# Single changes to a minibinder for an XRE family regulator

The target is a bacterial XRE family transcriptional regulator.

Target sequence: MRLLLIEDHHDIAANIAESFQARGGSVVEHASDGETGLQMALGRHYDVIVLDLMLPRLDGLSLCRRLRQAGHTRVPVLMLTAKDLLADKIEGFEAGADDYLVKPFSLAELDVRIKALVRRANLPESARVLGIGDLRFDLDTLEAERGGESLKLNPTTRRLLVLLLQNANRVVTRAELERELWGDQPPQGDFLRAHMHALRAAIDKNFSVKLLHTIHGTGYRLSAEPSRP

Starting binder: MNEKEFLEAWKELQKKGHKFLKQYPAAHGSGSIRLNKEQKSIAQVLLGSYDQETMEEILEAYIKGGTIEEKAHQEFLEALKRFEKVSEENN

Computed backbone of the complex, before any changes:
């Protein structure tokens, strides 16, 4: 396995490199700034890139965006970040990151996440597109279309759509949807209702066949069967 | 009716949340204004509701740093209270 580590803190980088070299079968290459890291990523194949969000010269978000724009769209990127509100929840952000890990982290945590990213990157393409009726969702690009028209989603409406597509034609309960979004402790307020309004507007508003159905008292269902007037 | 009022309260919460959250990450480490656990949970909900361009603005502000306006914090909390009230009134 060939890992590119882009991290400006030499002590963190040394700990990671020593751990993976001690395991054998892994090569760790290191860059201490974003410009050098980008040049290395563009110049050689890596099985995974571990990338600090806060880098000198070229920050990690800008680096990832430029890497993806240059056609390197499948190499998994794990971002390292300091613990704070924003960095903990950059899910579905389209800079092209595949996962985030909060510093400080154990080497065991890092290893588990790297293995998961590499495994996901090797999935066959047929397993990466979900659909119902004329609606399609690409799990790799996070892009949705309906009848050939691109749909605009946010991170929350994407997660809801994926769960509904994975359970197509079946009722997904309110509790299941809230657990997917917020785990066992949803915040106070009817946030699910707000997000479902946004999802319905994105996928159904401009189409005659409505796919998203409310099942009163229970939850929601994605189904290609036309609703009655 | 209630549905229109609900969606208007939600949109106002998104607007005030965007203004505050653009400043809050930027001021990380300054220490003067802090969110409690429930407010952090709600901030996470709001971050998931913004489009890509809006999220890019918030993340760029985090990288650059800055300070939080007290007015933006208070307006966010007021919008949150209104949304919670309207959510309860639909039951």
């Amino acid at each position: 396995m060939r890992l590119l580590l882009i991290e400006d803190h030499h002590d963190i980088a040394a700990n990671i490199a020593e751990s993976f070299q001690a395991r054998g079968g892994s090569v760790v290459e290191h860059a201490s700034d974003g410009e050098t890291g980008l040049q290395m990523a563009l110049g050689r194949h890596y099985d995974v890139i571990v990338l600090d969000l806060m880098l000198p010269r070229l920050d990690g978000l800008s680096l990832c965006r430029r890497l993806r724009q240059a056609g390197h769209t499948r190499v998994p990127v794990l971002m390292l970040t300091a613990k704070d509100l924003l960095a903990d929840k950059i899910e579905g952000f389209e800079a092209g990151a595949d996962d985030y890990l909060v510093k400080p982290f154990s080497l065991a945590e890092l290893d588990v996440r790297i293995k998961a990213l590499v495994r996901r990157a090797n999935l066959p393409e047929s397993a990466r597109v979900l659909g119902i009726g004329d609606l399609r969702f690409d799990l790799d690009t996070l892009e949705a279309e309906r009848g050939g028209e691109s749909l605009k989603l946010n991170p929350t409406t994407r997660r809801l759509l994926v769960l509904l597509l994975q359970n197509a034609n079946r009722v997904v309960t309110r509790a299941e949807l809230e657990r997917e979004l917020w785990g066992d402790q949803p915040p106070q307020g009817d946030f699910l209702r707000a997000h479902m309004h946004a999802l319905r507007a994105a996928i159904d508003k401009n189409f005659s066949v409505k796919l998203l159905h409310t099942i009163h008292g229970t939850g929601y269902r994605l189904s290609a069967e036309p609703s009655r007037p | 009716m209630n549905e229109k009022e609900f969606l208007e309260a939600w949109k106002e919460l998104q607007k005030k949340g965007h203004k505050f959250l653009k400043q809050y990450p930027a001021a990380h480490g300054s220490g003067s204004i802090r969110l409690n656990k429930e407010q952090k949970s709600i901030a996470q909900v709001l971050l998931g509701s913004y489009d890509q361009e809006t999220m890019e603005e918030i993340l760029e502000a985090y990288i650059k740093g800055g300070t939080i306006e007290e007015k933006a914090h208070q307006e966010f909390l007021e919008a949150l209270k209104r949304f919670e009230k309207v959510s309860e009134e639909n039951n």

All structures and effects on binding described here are computed predictions, not laboratory measurements.

## Design 1: E84->R

Q: Is E84->R in the starting binder a neutral change as far as binding goes?

A: No, it is predicted to be beneficial. On binder helix 4, E84 only grazes target Q188, whereas arginine lies against that loop residue and hydrogen-bonds to its backbone. Binder E88 also gains a hydrogen bond to Q188. These gains appear to outweigh losses along helix 3, including the salt bridge from binder E56 to target R65. This design becomes the baseline.

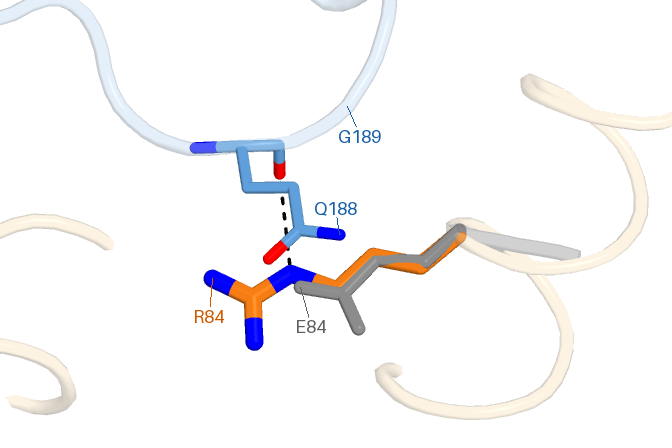
E84->R beside target Q188 and G189, with the old side chain gray, the new one orange and target residues blue. Here and below, any dashes link polar atoms that lie close in one sampled model; the discussion ignores those that don't recur across predictions.

## Design 2: K81->A

Q: Does binding get worse or better with K81->A?

A: Most likely neither, by prediction. Neither lysine nor alanine at this helix 4 position keeps a lasting contact with the target, so there is presumably little to lose. The baseline stays.

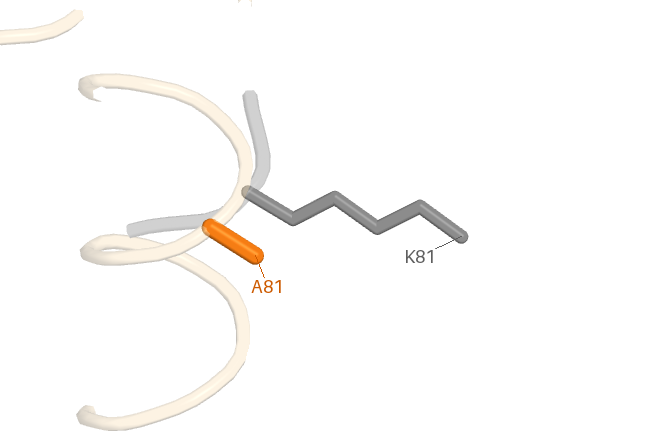
K81->A, with no target residue near enough to draw.

## Design 3: Y50->T

Q: True or false: Y50->T weakens binding to the target.

A: True, predicted binding becomes weaker, and the baseline keeps Y50. Either residue in this binder loop merely brushes target N154 and P155, and binder Y62 even gains contact with target L86. The contacts do not explain the decline.

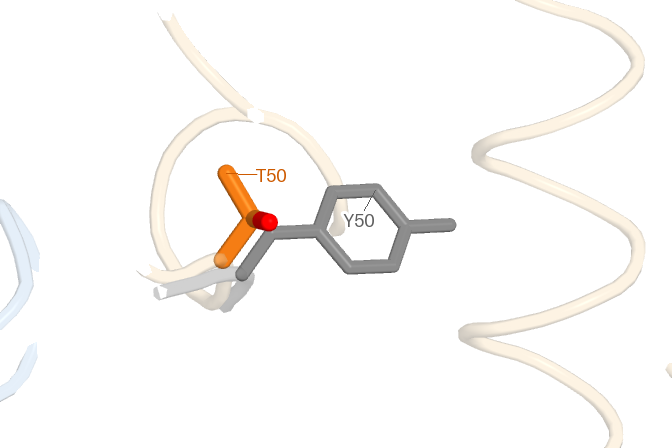
Y50->T, with no target residue close enough to show.

## Design 4: F6->R

Q: Is F6->R positive, negative or null for affinity?

A: Strongly negative, the prediction says. On binder helix 1, F6 rests against target D190, R193 and A194. With arginine, the binder cannot be placed reliably. Losing the ring's packing and bringing a positive charge near target R193 are plausible causes. F6 stays.

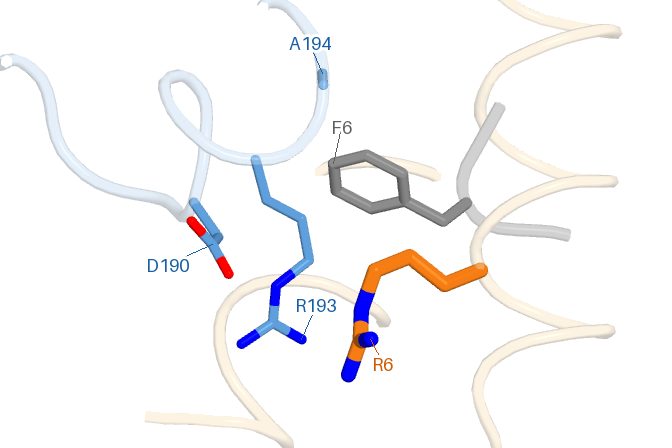
F6->R with target D190, R193 and A194.

## Design 5: S87->L

Q: Does S87->L leave binding intact?

A: No, it severely impairs predicted binding and is dropped. The small serine on binder helix 4 sits against target D190 and hydrogen-bonds to its backbone. Leucine has no hydroxyl to offer and may crowd the target loop, though the new complex is too uncertain to confirm this.

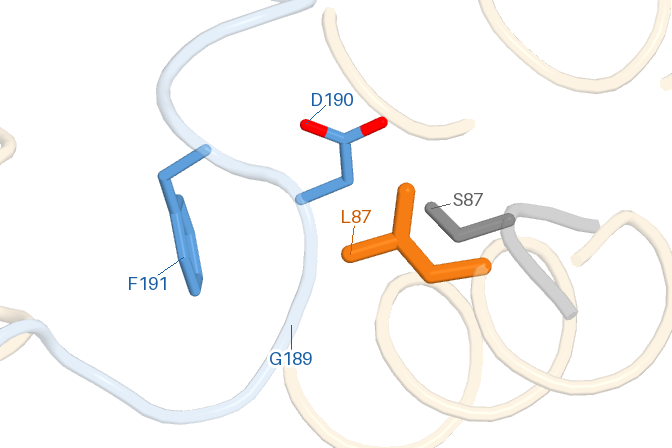
S87->L with target G189, D190 and F191.

## Design 6: E3->G

Q: Does E3->G reduce the binder's affinity for the target?

A: Yes, computed affinity seems to fall sharply, and no dependable binding arrangement emerges. Binder E3 only skims target R193 and H197 in the baseline, although it forms a salt bridge with R193 in the starting design. Glycine removes the charge and may also loosen the start of helix 1. E3 is retained.

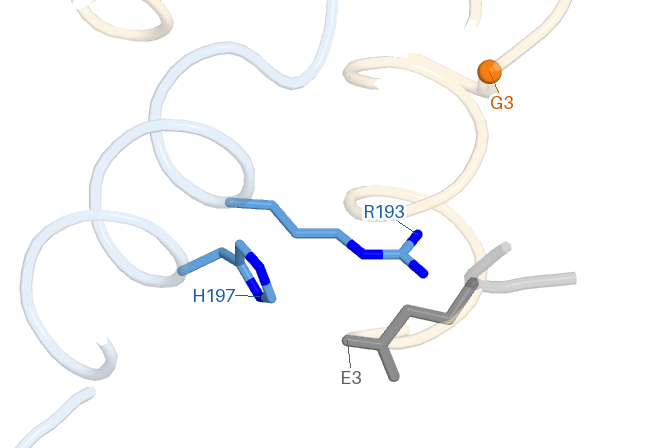
E3->G, laid onto the earlier design's pose, with target R193 and H197.

## Design 7: L47->S

Q: Is L47->S neutral for binding?

A: No, it is predicted to be highly detrimental. L47, on binder helix 2, has no persistent target contact, while S47 hydrogen-bonds through its backbone to target T156. However, the binder shifts: its I42 leaves target P187 and F191, and its V45 leaves target W182. The new bond seems a poor trade for that nonpolar packing, and L47 stays.

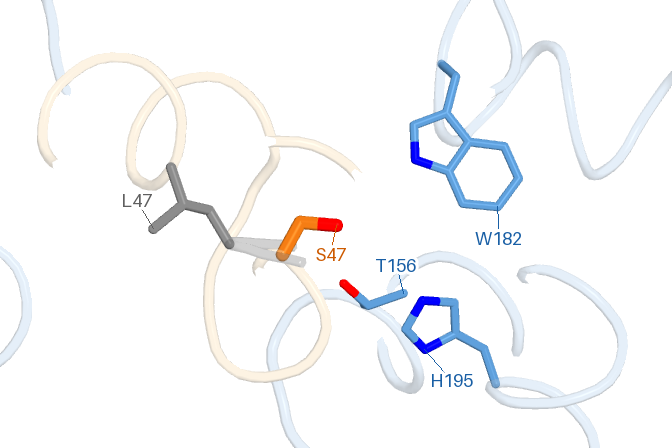
L47->S, with the old binder laid onto the new pose, beside target T156, W182 and H195.

## Design 8: L13->W

Q: Does the L13->W variant bind worse or better?

A: Much worse, most likely, according to the prediction. L13 on binder helix 1 makes a hydrophobic contact with target F191. The tryptophan variant has no trustworthy placement, perhaps because its large ring cannot fit the space that leucine fills. The baseline is unchanged.

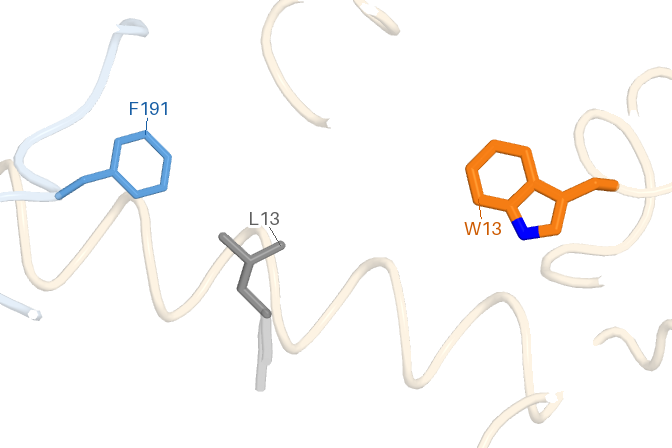
L13->W, laid onto the earlier design's pose, with target F191.

## Design 9: Q52->E

Q: True or false: Q52->E makes a weaker binder.

A: False; its predicted binding barely shifts. Q52 on binder helix 3 hardly reaches target E94, and glutamate puts a like charge near that residue. Any repulsion appears mild, possibly because water screens such a marginal contact. The baseline keeps Q52.

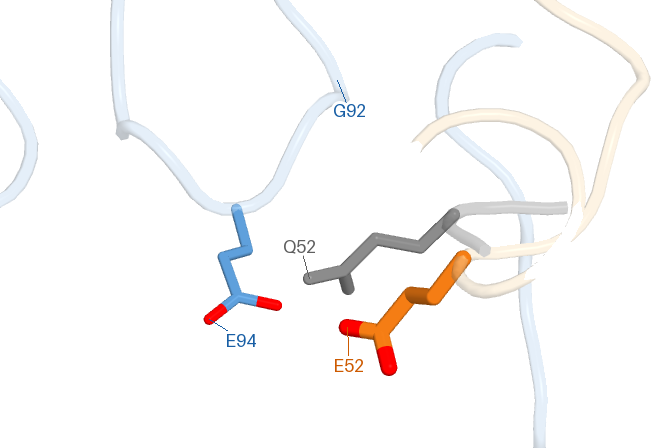
Q52->E with target G92 and E94.

## Design 10: F6->W

Q: How does F6->W rate for affinity: positive, negative or null?

A: Negative, as modelled. Tryptophan still meets target R193 and A194 but gives up D190. Binder L13 also loses target F191, and the hydrogen bonds from binder S87 and E88 to target D190 and Q188, respectively, disappear. The larger ring probably disturbs neighboring contacts, and F6 stays.

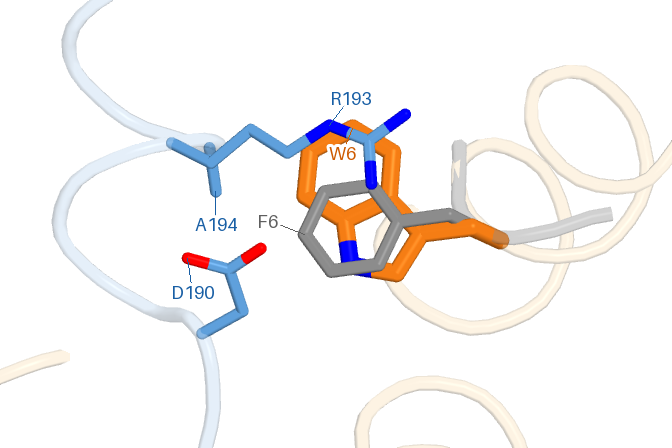
F6->W with target D190, R193 and A194.

## Design 11: L59->Q

Q: Does binding remain intact with L59->Q?

A: Yes, and it is predicted to improve. L59 on binder helix 3 lies against target K89 and F93. With glutamine the binder repositions, and Q59 nestles along target V102, K103 and P104, hydrogen-bonding to the backbone of V102 and P104. Binder Q44 also gains hydrogen bonds to the target backbone at F105 and L107, and packs against L107.

An amide can pair with exposed backbone groups as leucine's side chain cannot, which may favor the new placement. This design, still carrying R84, becomes the baseline.

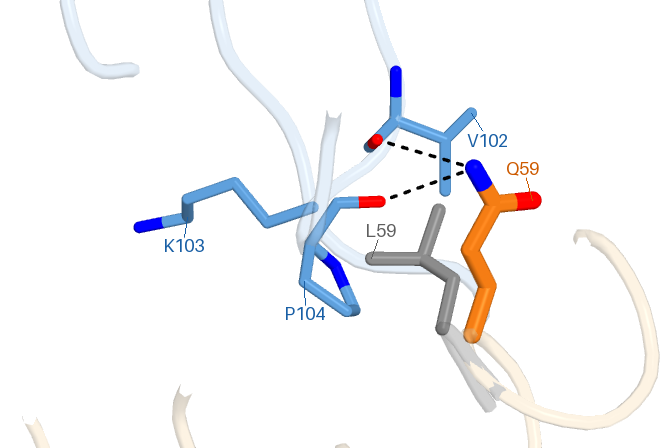
L59->Q, with the old binder laid onto the new pose, beside target V102, K103 and P104.

## Design 12: S49->N

Q: Does S49->N lower affinity for the target?

A: Yes, modelled affinity seems to decrease, so S49 stays. Both residues hydrogen-bond from the backbone of binder helix 2 to target N154. Asparagine adds hydrogen bonds to target N154 and H195 and leans on H195. These extra contacts leave the result unexplained.

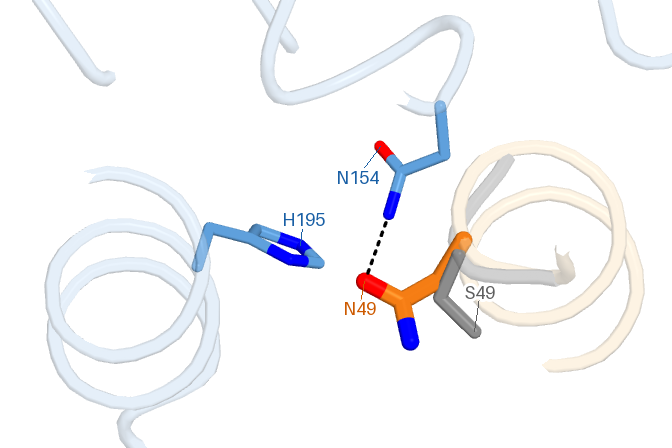
S49->N with target N154 and H195.

## Design 13: V45->I

Q: As far as binding goes, is V45->I neutral?

A: Yes, it is predicted to be neutral. V45 on binder helix 2 sits against target W182 and F191. Isoleucine keeps both and also reaches target P187. This hydrophobic patch seems to accept either branched side chain, and the baseline keeps valine.

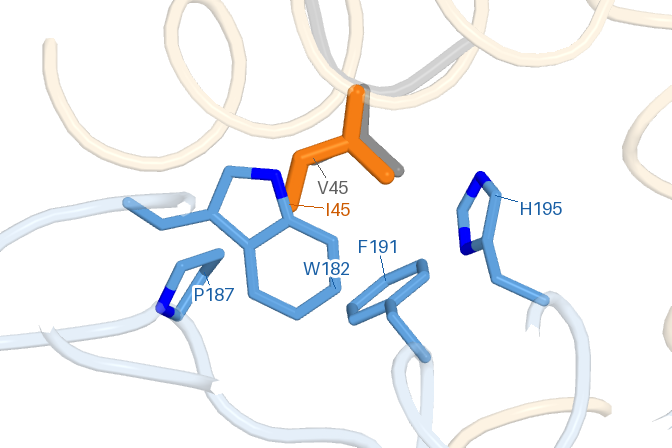
V45->I with target W182, P187, F191 and H195.

## Design 14: Y62->Q

Q: Is binding worse or better with Y62->Q?

A: Worse, most likely, in the prediction. Y62 on binder helix 3 covers target K103 and P104, while glutamine keeps only P104. A broad ring probably suits the proline and the lysine's carbon chain better than a flexible amide does. Y62 is retained.

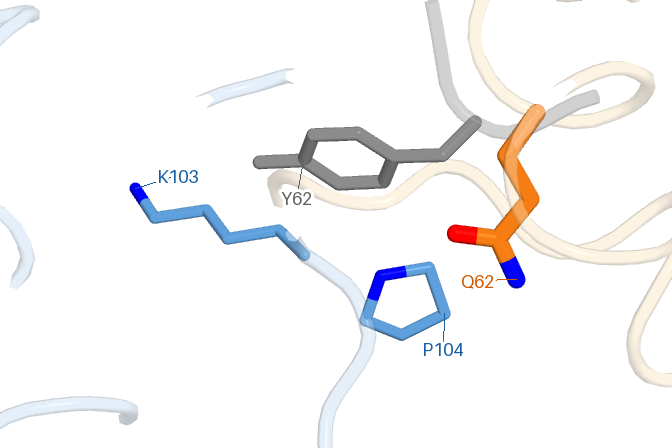
Y62->Q with target K103 and P104.

## Design 15: P25->Y

Q: True or false: P25->Y weakens the binder's hold on the target.

A: False, it is predicted to bind more strongly. P25 on binder helix 1 makes no consistent target contact, but tyrosine reaches target P104. Aromatic rings pack well against proline, and removing the binder's own proline may also steady its helix. Binder Q44 loses its hydrogen bond to the backbone of target F105, apparently an affordable cost. Y25 joins R84 and Q59 in the baseline.

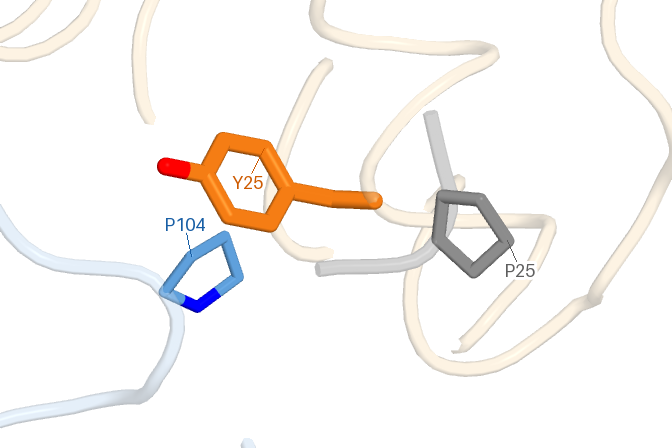
P25->Y with target P104.

## Design 16: E60->V

Q: Would you rate E60->V positive, negative or null for affinity?

A: Null is the expected effect. E60 on binder helix 3 rests against target K83, which valine scarcely touches. Despite the opposite charges, the original pair shows no salt bridge and seems to contribute little. The baseline stays.

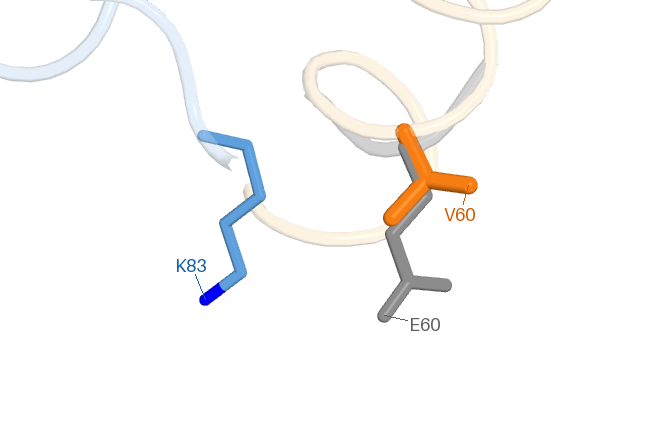
E60->V with target K83.

## Design 17: F6->Y

Q: Does F6->Y leave binding intact?

A: Yes, predicted binding is essentially untouched. Tyrosine keeps the packing against target R193 and A194 and hydrogen-bonds to the backbone of target D190 and A194. Meanwhile, binder E3 loses its salt bridge to target R193, and binder F83 and S87 lose contact with target G189. Gains and losses may cancel, and F6 stays.

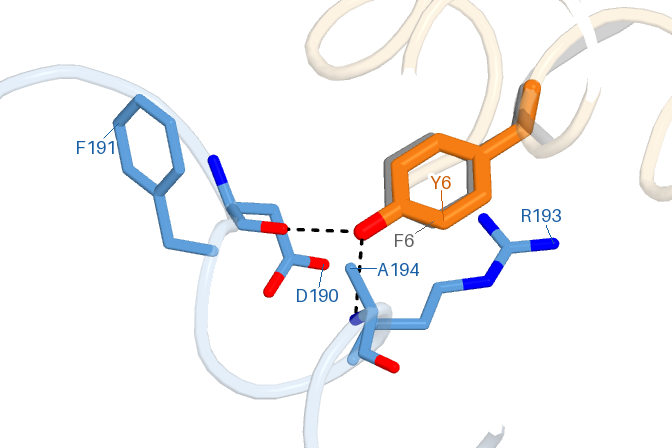
F6->Y with target D190, F191, R193 and A194.

## E84->R + L59->Q + P25->Y

The best design overall carries these three changes. It has a confidently modelled interface and is predicted to bind far better than the start.

Final binder: MNEKEFLEAWKELQKKGHKFLKQYYAAHGSGSIRLNKEQKSIAQVLLGSYDQETMEEIQEAYIKGGTIEEKAHQEFLEALKRFRKVSEENN

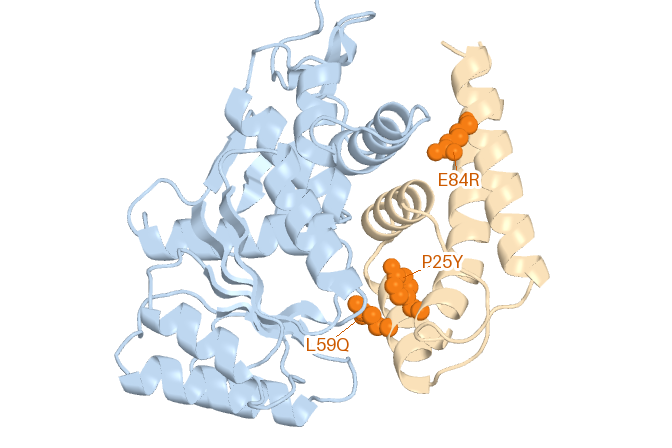
The whole final complex, with the target pale blue, the binder pale orange and the side chains that differ from the start as orange spheres.

## What this target wants from a binder

The predictions favor a hydrophobic cluster around target F191, supplied by binder W10, L13, I42, V45 and F83. Beside it, binder position 6 does best with phenylalanine or tyrosine against target R193 and A194, and E3 offers R193 an opposite charge. A second patch, around target P104, favors aromatic side chains at binder positions 25 and 62.

Where the target presents backbone groups, the predictions favor polar partners of suitable length: binder Q59 for target V102 and P104, binder R84 for target Q188, and the small binder S87 for target D190.

They argue against extra bulk at binder positions 6, 13 and 87, arginine at 6 and glycine at 3. They also favor keeping binder L47, S49 and Y50. As the changes at 47 and 49 show, an added hydrogen bond is no assurance of better predicted binding.